# Mutating a nanobody against ribonuclease VapC

A proline in one of the target's helices lay at the centre of this binding site, where several nanobody side chains converged on its nonpolar ring. The target was ribonuclease VapC from Alphaproteobacteria, and the binder was a nanobody of 118 residues.

Target sequence: MILLDTDAVSNESKRVPDPNAAAWLASQVDGTLFLSVVTIDEIEYGIAKISKSGKEVAAQKLCAWRDGLVHRFSSRILPVTIEVSKRCGRLRAELGHGGYDILIAATAIEHGLVVATRNMKHFGPTGVSLVNPWT

Starting nanobody: QVKLEESGGGLVQAGGSLRLSCAASGRTFGVDLMGWFRQTPGKERELVAAIYIREGVTHYADSVKGRFTISRDNAKSTVYLQMNSLKPEDTAVYYCAAFELSVRRSYWGPGTQVTVSS

Backbone model:
């Protein structure tokens, strides 16, 4: 069971996705992949920035993709629960900084999931199990 | 709904060349990416080369850069892998794959053996 970080799932939205990550993602069994609600936050932030820059056609394409993503994952988009929040707080204290990566890691640890990411150095200190689809 | 058929594998001496072909048939209009993967016994399947069908952008594994060239024939939904300067380390079963990325569908050929003798 795998929790995709934002970069891993967003690769499918690129005009020219990285083929290693794309092939890895396409080979995974549906129902074994999860997202964090934090990833939805990050995607929406990216869409809003593109819209503010005047690239409305690109923003609209990403909105359609985001809507399809939410539909496909449905209940496999995991919330930030009280237990996830408590774990995140402990991890932030240990690491001396915060960020959405820590929430994603805390979510994965609480659910016994492996995080799929290319940002191995960001996630490694959290102790979460990792896989890198780009290699 | 996409069927892939590889051809062109076989036995070749080190330093030689082979050209693999992969013909795609069926509902191919949704295919975004095609590529070649290879697998040796006891190892995971690895990407060798890939091409984005509409954009023509190519990718290569480091181990084959400068020796292998992926190309396509737009009219026939066919992808080729020209393999030059072959080494014994290139011995593997080579699989053609096609991907519909937005819907996370993958299609795989049955594979073709490439054997490079020293």
């Amino acid at each position: 069971m795998i929790l995709l970080d934002t970069d891993a799932v967003s690769n499918e939205s690129k005009r020219v996705p990285d083929p290693n990550a794309a092939a890895w993602l396409a080979s995974q069994v549906d129902g074994t992949l999860f997202l964090s609600v934090v990833t939805i936050d990050e995607i929406e932030y990216g869409i809003a920035k593109i819209s503010k820059s005047g690239k409305e056609v690109a923003a609209q394409k990403l909105c359609a993709w985001r809507d399809g993503l939410v539909h496909r994952f449905s209940s496999r988009i995991l919330p930030v629960t009280i237990e996830v929040s408590k774990r995140c707080g402990r991890l932030r204290a240990e690491l001396g900084h915060g960020g959405y990566d820590i929430l994603i890691a805390a979510t994965a640890i609480e659910h016994g999931l492996v995080v799929a990411t290319r940002n191995m150095k960001h996630f490694g200190p959290t102790g979460v199990s990792l896989v890198n689809p780009w290699t | 709904q996409v069927k892939l058929e590889e051809s062109g594998g076989g036995l070749v001496q080190a330093g030689g060349s082979l050209r693999l072909s992969c013909a795609a048939s069926g509902r191919t209009f949704g295919v975004d990416l095609m590529g070649w993967f290879r697998q040796t016994p006891g190892k995971e399947r690895e990407l060798v080369a890939a091409i984005y069908i509409r954009e023509g952008v190519t990718h290569y594994a480091d181990s084959v850069k400068g020796r292998f060239t992926i190309s396509r024939d737009n009219a026939k939904s066919t992808v080729y892998l020209q393999m030059n300067s072959l080494k014994p380390e290139d011995t593997a079963v080579y699989y053609c794959a096609a991907f519909e990325l937005s819907v996370r569908r993958s299609y795989w050929g049955p594979g073709t053996q490439v054997t490079v003798s020293s």

All structures and effects on binding described here came from computer modelling rather than measurement. Residues are numbered sequentially along each chain, without an antibody numbering scheme.

The proline, target P19, was surrounded by nanobody L33, L47, A50 and H59. The binding loop CDR2 covered target V16 and P17, while CDR3 stretched from target A22 to D30. Each mutant was built from, and compared with, the best design up to that point, called the working design.

## A50G

Nanobody A50, in CDR2, rested against target P19. Replacing it with glycine was predicted to impair binding. The mutant had no reliable pose, perhaps because glycine removed a methyl group from beside the proline and loosened the backbone.

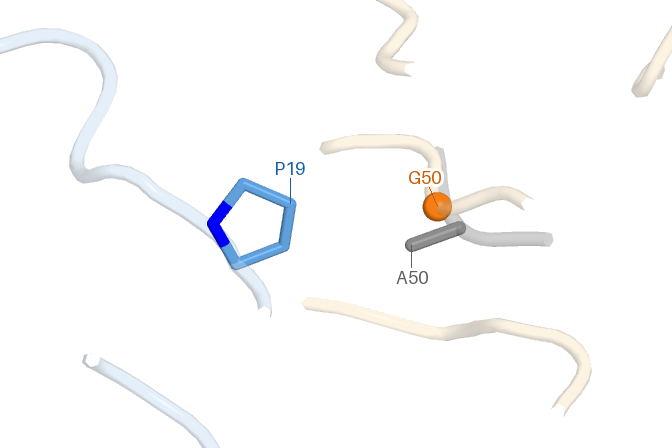
A50G beside target P19, with the old side chain gray, the new one orange and target residues blue, as in all the close-ups. Here and below, any dashes link polar atoms that lie close in one sampled model; the description keeps to bonds found in a majority of the models.

## S102Y

In CDR3, S102 had no steady contact with the target. With tyrosine there, predicted binding was stronger, and the mutant became the working design. Y102 made no steady contact either, so the contacts did not explain the gain.

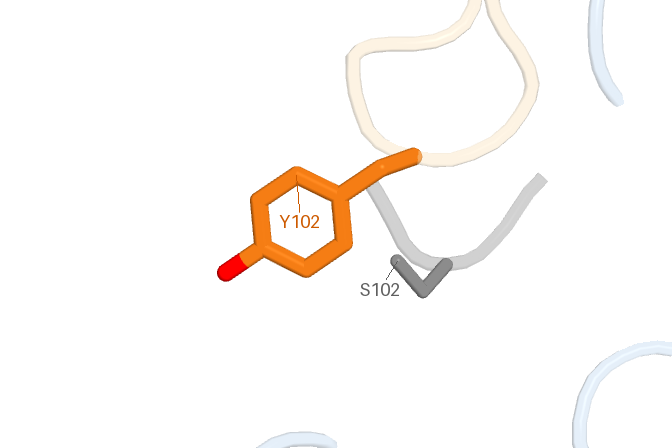
S102Y, with no target residue close enough to be drawn.

## S106T

S106, also in CDR3, only grazed target A26 and S27. The threonine mutant ranked far worse and could not be placed with confidence. A branched side chain may have disturbed the loop, but such faint contacts offered little explanation.

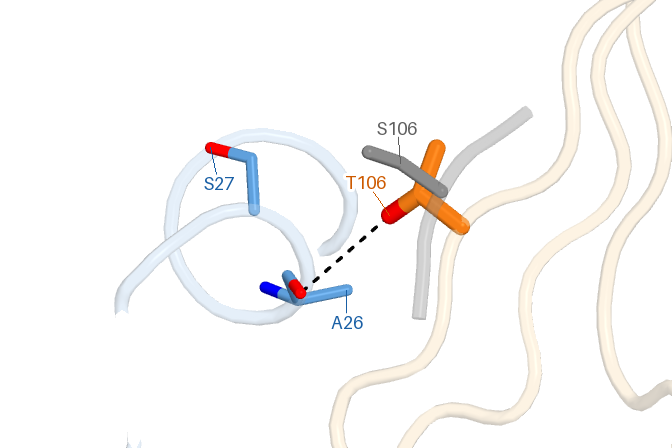
S106T near target A26 and S27.

## D32K, L33M, Y52V and V103S

Neither D32 in CDR1 nor V103 in CDR3 touched the target steadily. Nanobody L33 met target P19, while Y52 covered target V16 and P17 and hydrogen-bonded to the P17 backbone. With all four mutated, predicted affinity rose sharply, and the set was carried forward.

The pose shifted. K32 lay along target R15 and P17 and hydrogen-bonded to the R15 backbone, M33 spanned both prolines, and the smaller V52 kept only V16. Nanobody Y102 and S103 formed backbone hydrogen bonds with target E12, and the Y102 ring now met target S13, K61 and W65. Nanobody E55 reached target R15, while F99 traded target A26 for A22. The broader interface probably accounted for the gain, although no single mutation could be credited.

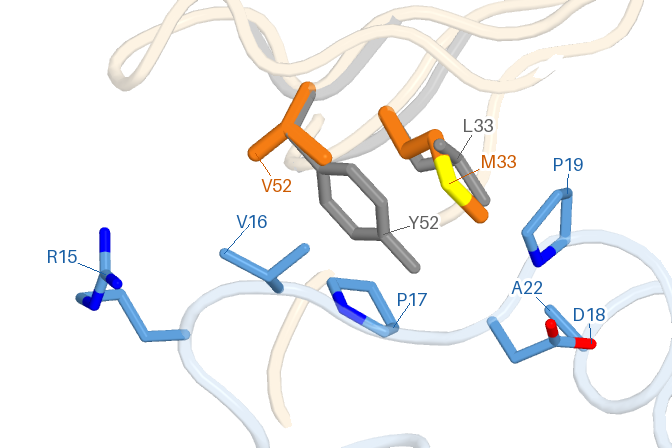
Y52V and L33M among target R15, V16, P17 and P19, with the old binder laid onto the new pose.

## V52Y, Y102R, S103V and R104W

V52 touched target V16, and Y102 and S103 held target E12 through their backbones. So did R104, whose side chain formed a salt bridge with target D30 and hydrogen bonds to the target backbone at L25 and Q28. The combined mutations were predicted to impair binding severely.

In a shifted pose, Y52 recovered its bond to target P17, but CDR1 lost its packing there. R102 and V103 scarcely reached the target. W104 hydrogen-bonded to target E12 and lay among L25, L33, R72 and F73, without the salt bridge. The new packing apparently could not make up for these losses.

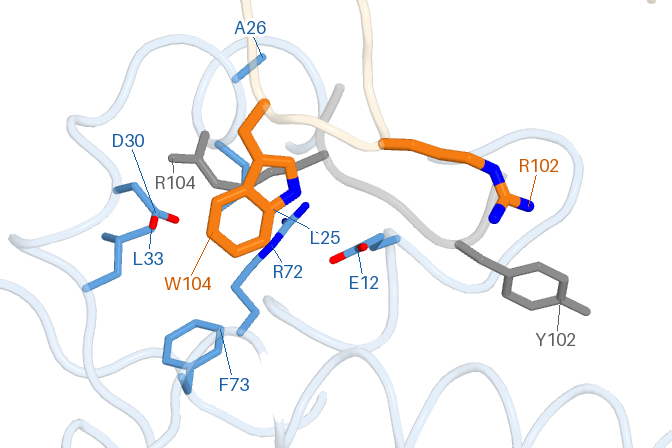
R104W and Y102R near target E12, L25, D30, R72 and F73.

## L101E

CDR3 residue L101 brushed target E12 and K14. The glutamate mutant ranked better and took over as the working design. E101 only skimmed E12, and nanobody S103 lost its hydrogen bond to that residue, so the contacts gave no reason for the gain. A charged side chain may simply have suited a largely exposed position.

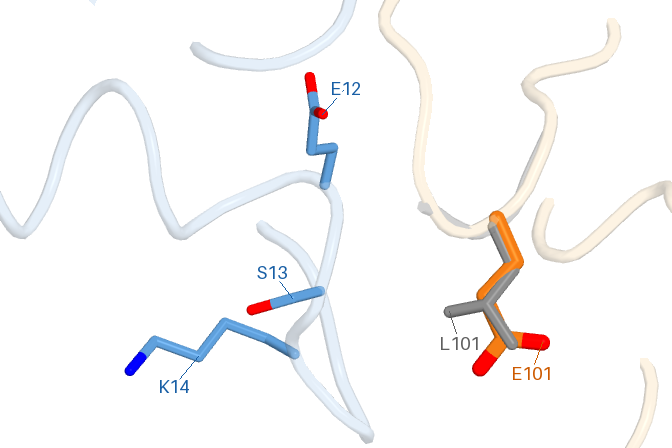
L101E beside target E12, S13 and K14.

## K32E

K32 ran along target R15 and P17, hydrogen-bonding to the R15 backbone. Reversing its charge made predicted binding much weaker. E32 kept only the P17 contact, although nanobody E55 gained one with target V16. An acid might seem a natural partner for arginine, but lysine was probably donating its hydrogen bond to a backbone carbonyl, which a carboxylate cannot do.

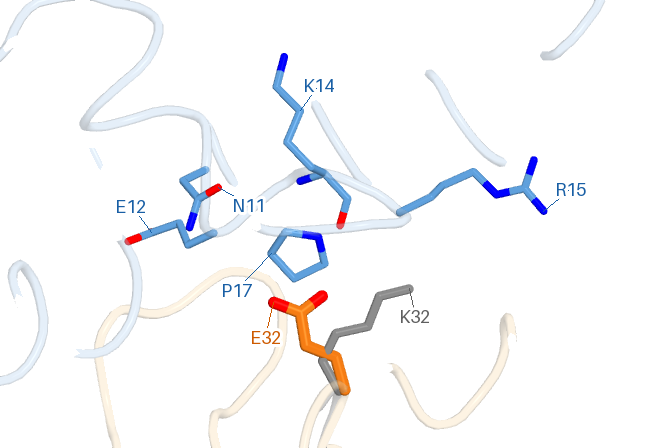
K32E near target E12, K14, R15 and P17.

## Y102Q, S103H, R104Y and S106D

In CDR3, Y102 leaned on target S13 and W65, R104 paired with target D30, and S103 and S106 made only glancing contacts. Predicted affinity fell steeply when all four were replaced. No dependable pose emerged, plausibly because two well-connected side chains were lost together.

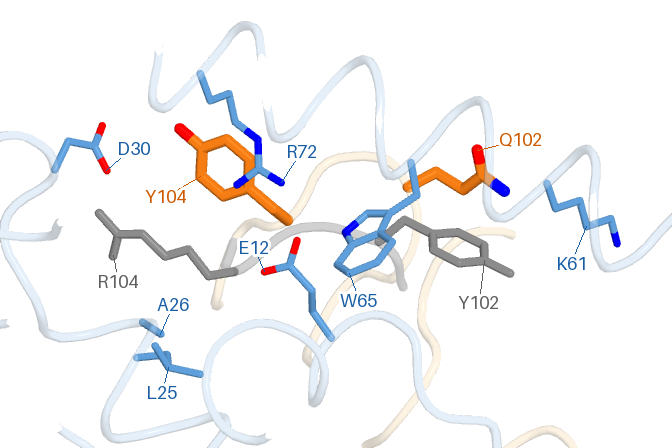
R104Y and Y102Q near target E12, D30 and W65, with the mutant laid onto the earlier design's pose.

## V52A, F99N, S103A and R104Y

V52 covered target V16, F99 covered A22 and A23, S103 grazed E12, and R104 bridged to D30. This mutant ranked far worse. Its placement was uncertain, and the cause may have been the loss of nonpolar bulk at 52 and 99, the loss of arginine, or both.

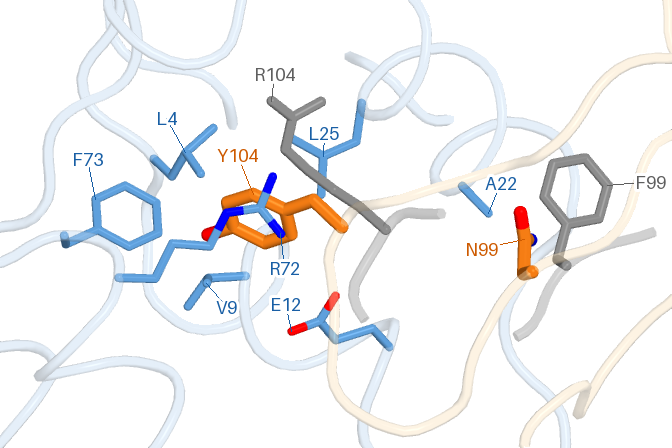
R104Y and F99N near target E12, A22, L25 and F73.

## M33I

M33, in CDR1, lay across target P17 and P19. Isoleucine was predicted to impair binding. It still touched both prolines, but elsewhere nanobody R104 lost its backbone bond to target E12 and F99 picked up target A26. The stiffer, branched side chain may have nudged the nanobody into a less favourable position.

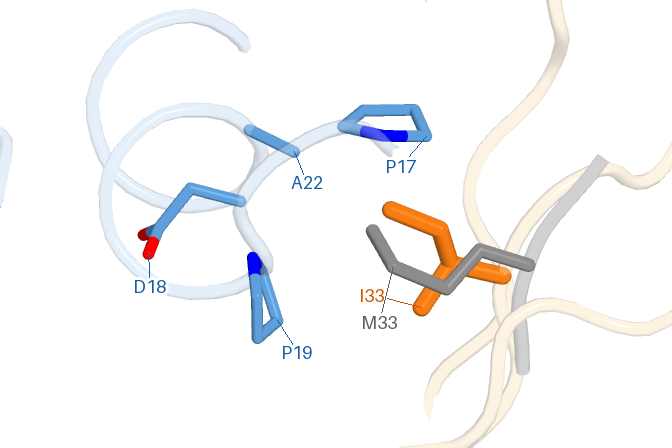
M33I beside target P17, D18, P19 and A22.

## F99Y, E101K, Y102F and S103A

F99 sat on target A22 and A23, and Y102 on S13 and W65, while E101 and S103 hardly reached E12. Predicted binding was far weaker after these four mutations. Both aromatic rings were retained, yet no reliable pose was found. The effects of adding one hydroxyl, removing others and reversing a charge could not be separated.

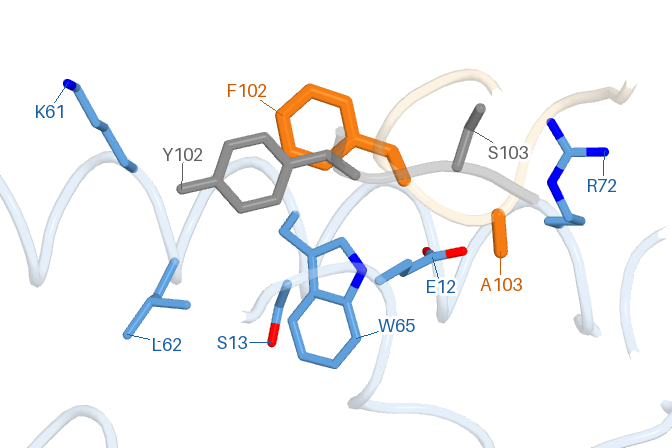
Y102F and S103A near target E12, S13, K61 and W65.

## R104E

Besides pairing with target D30, R104 lay against target L25 and L33 and hydrogen-bonded to the L25 and Q28 backbones. With glutamate in its place, predicted affinity dropped sharply. E104 kept the backbone bond to target E12 and touched R72, but its negative charge sat close to both E12 and D30. Repulsion had probably replaced attraction.

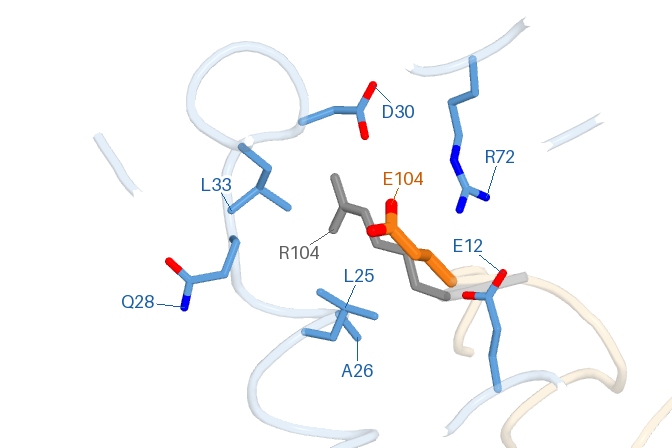
R104E among target E12, L25, Q28, D30 and R72.

## R104F

The same arginine, with its mixture of polar and nonpolar contacts around target L25 and D30, was changed to phenylalanine. This mutant ranked worse. F104 nestled against target L4, E12, L25 and L33 and kept the backbone bond to E12, but lost the salt bridge and side-chain hydrogen bonds. Nonpolar packing without repulsion may explain why it cost less than glutamate.

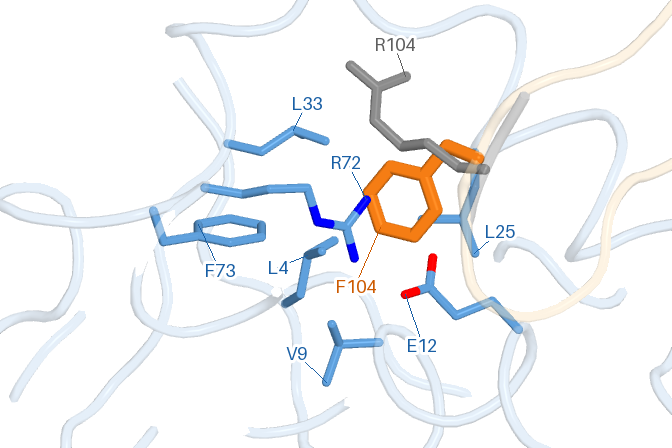
R104F among target L4, E12, L25, L33 and F73.

## V57W, F99Y, Y102D and R104N

V57, in CDR2, touched target V16, while F99, Y102 and R104 held CDR3 against target A23, W65 and D30, respectively. Mutating all four was predicted to impair binding greatly. The model settled on no convincing pose, and with so much of the interface altered, the cause could not be isolated.

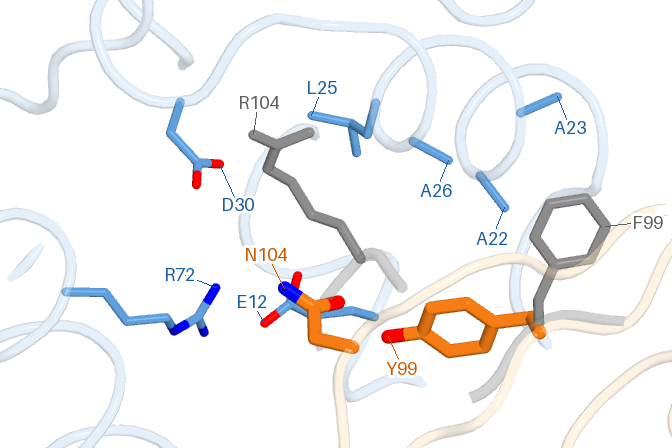
R104N and F99Y near target A22, A23, L25 and D30, with the mutant laid onto the earlier design's pose.

## Y102V

Y102 rested on target S13 and W65 and shared a backbone hydrogen bond with E12. Valine made predicted binding much weaker. It retained only the W65 contact. Nanobody R104 also lost its bond to E12, and the K32 hydrogen bond moved from target R15 to K14, suggesting that the large ring had helped to position the whole binder.

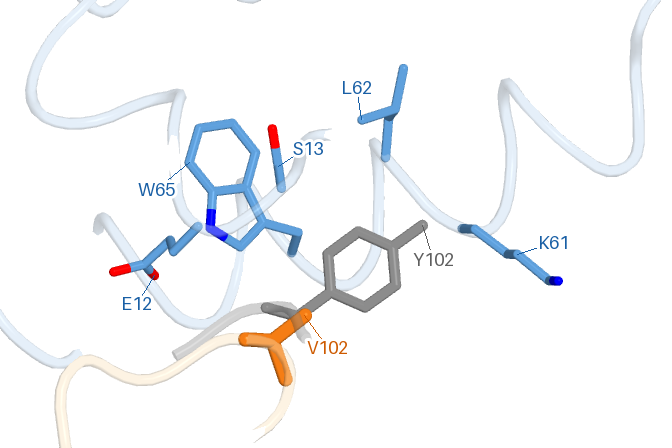
Y102V near target E12, S13, L62 and W65.

## F99L

The F99 ring in CDR3 covered target A22 and A23. The leucine mutant ranked far worse. L99 reached only A22, so the flat patch formed by these small helix residues probably needed a broader side chain.

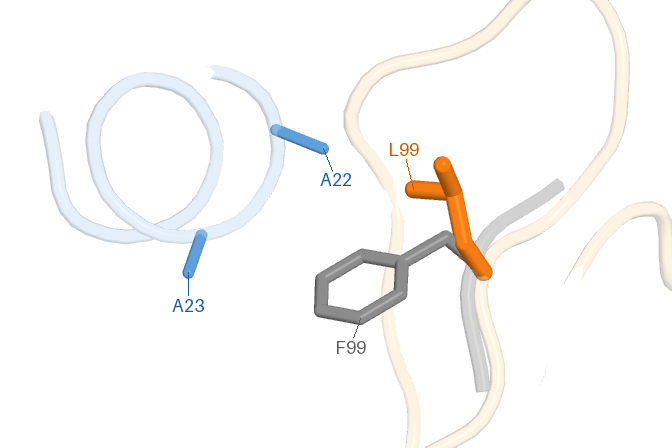
F99L against target A22 and A23.

## Y102S

This mutation restored the original serine in place of the tyrosine lying against target S13 and W65. Predicted affinity fell a long way. S102 kept the backbone bond to target E12 but lost the packing, and nanobody K32 and R104 changed as they had with valine. The backbone bond alone was apparently not enough.

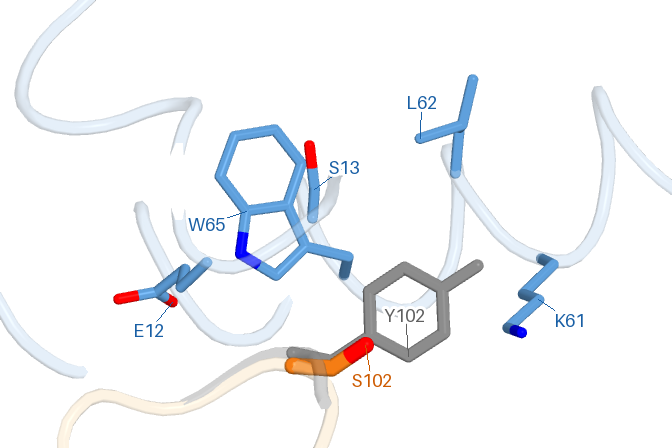
Y102S near target E12, S13, K61 and W65.

## The final design

The best design overall carried D32K, L33M, Y52V, L101E, S102Y and V103S. It ranked far better than the starting nanobody, and its interface was predicted with confidence.

Final nanobody: QVKLEESGGGLVQAGGSLRLSCAASGRTFGVKMMGWFRQTPGKERELVAAIVIREGVTHYADSVKGRFTISRDNAKSTVYLQMNSLKPEDTAVYYCAAFEEYSRRSYWGPGTQVTVSS

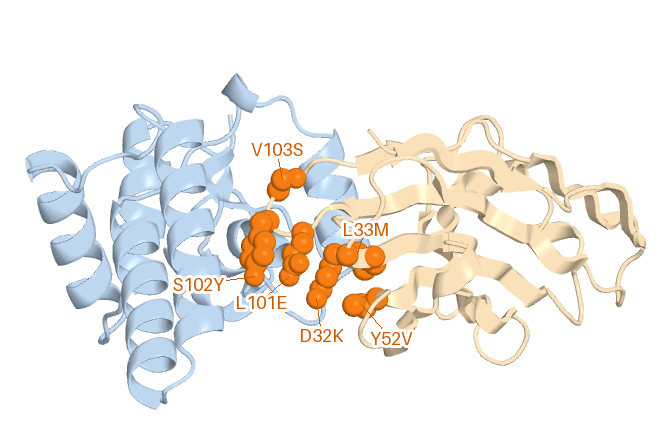
The final complex, with the target pale blue, the binder pale orange and side chains that differ from the start shown as orange spheres.

## What this target wants from a binder

The predictions favoured nonpolar cover for target V16, P17 and P19, with a flexible methionine at nanobody position 33, alanine at 50, and valines at 52 and 57. Nanobody L47 and H59 completed the surround of P19. Beside this patch, K32 bonded to the backbone of target R15, and E55 paired with its charge.

In CDR3, the predictions favoured phenylalanine at 99 over target A22 and A23, tyrosine at 102 against target S13 and W65, and arginine at 104 to engage target D30 and the nearby backbone. Glutamate was preferred to leucine at 101, despite making almost no contact.

The changes predicted to be most worth avoiding were acids at 32 or 104, smaller nonaromatic residues at 99 or 102, and threonine at 106. Glycine at 50, isoleucine at 33 and phenylalanine at 104 carried smaller but clear predicted costs.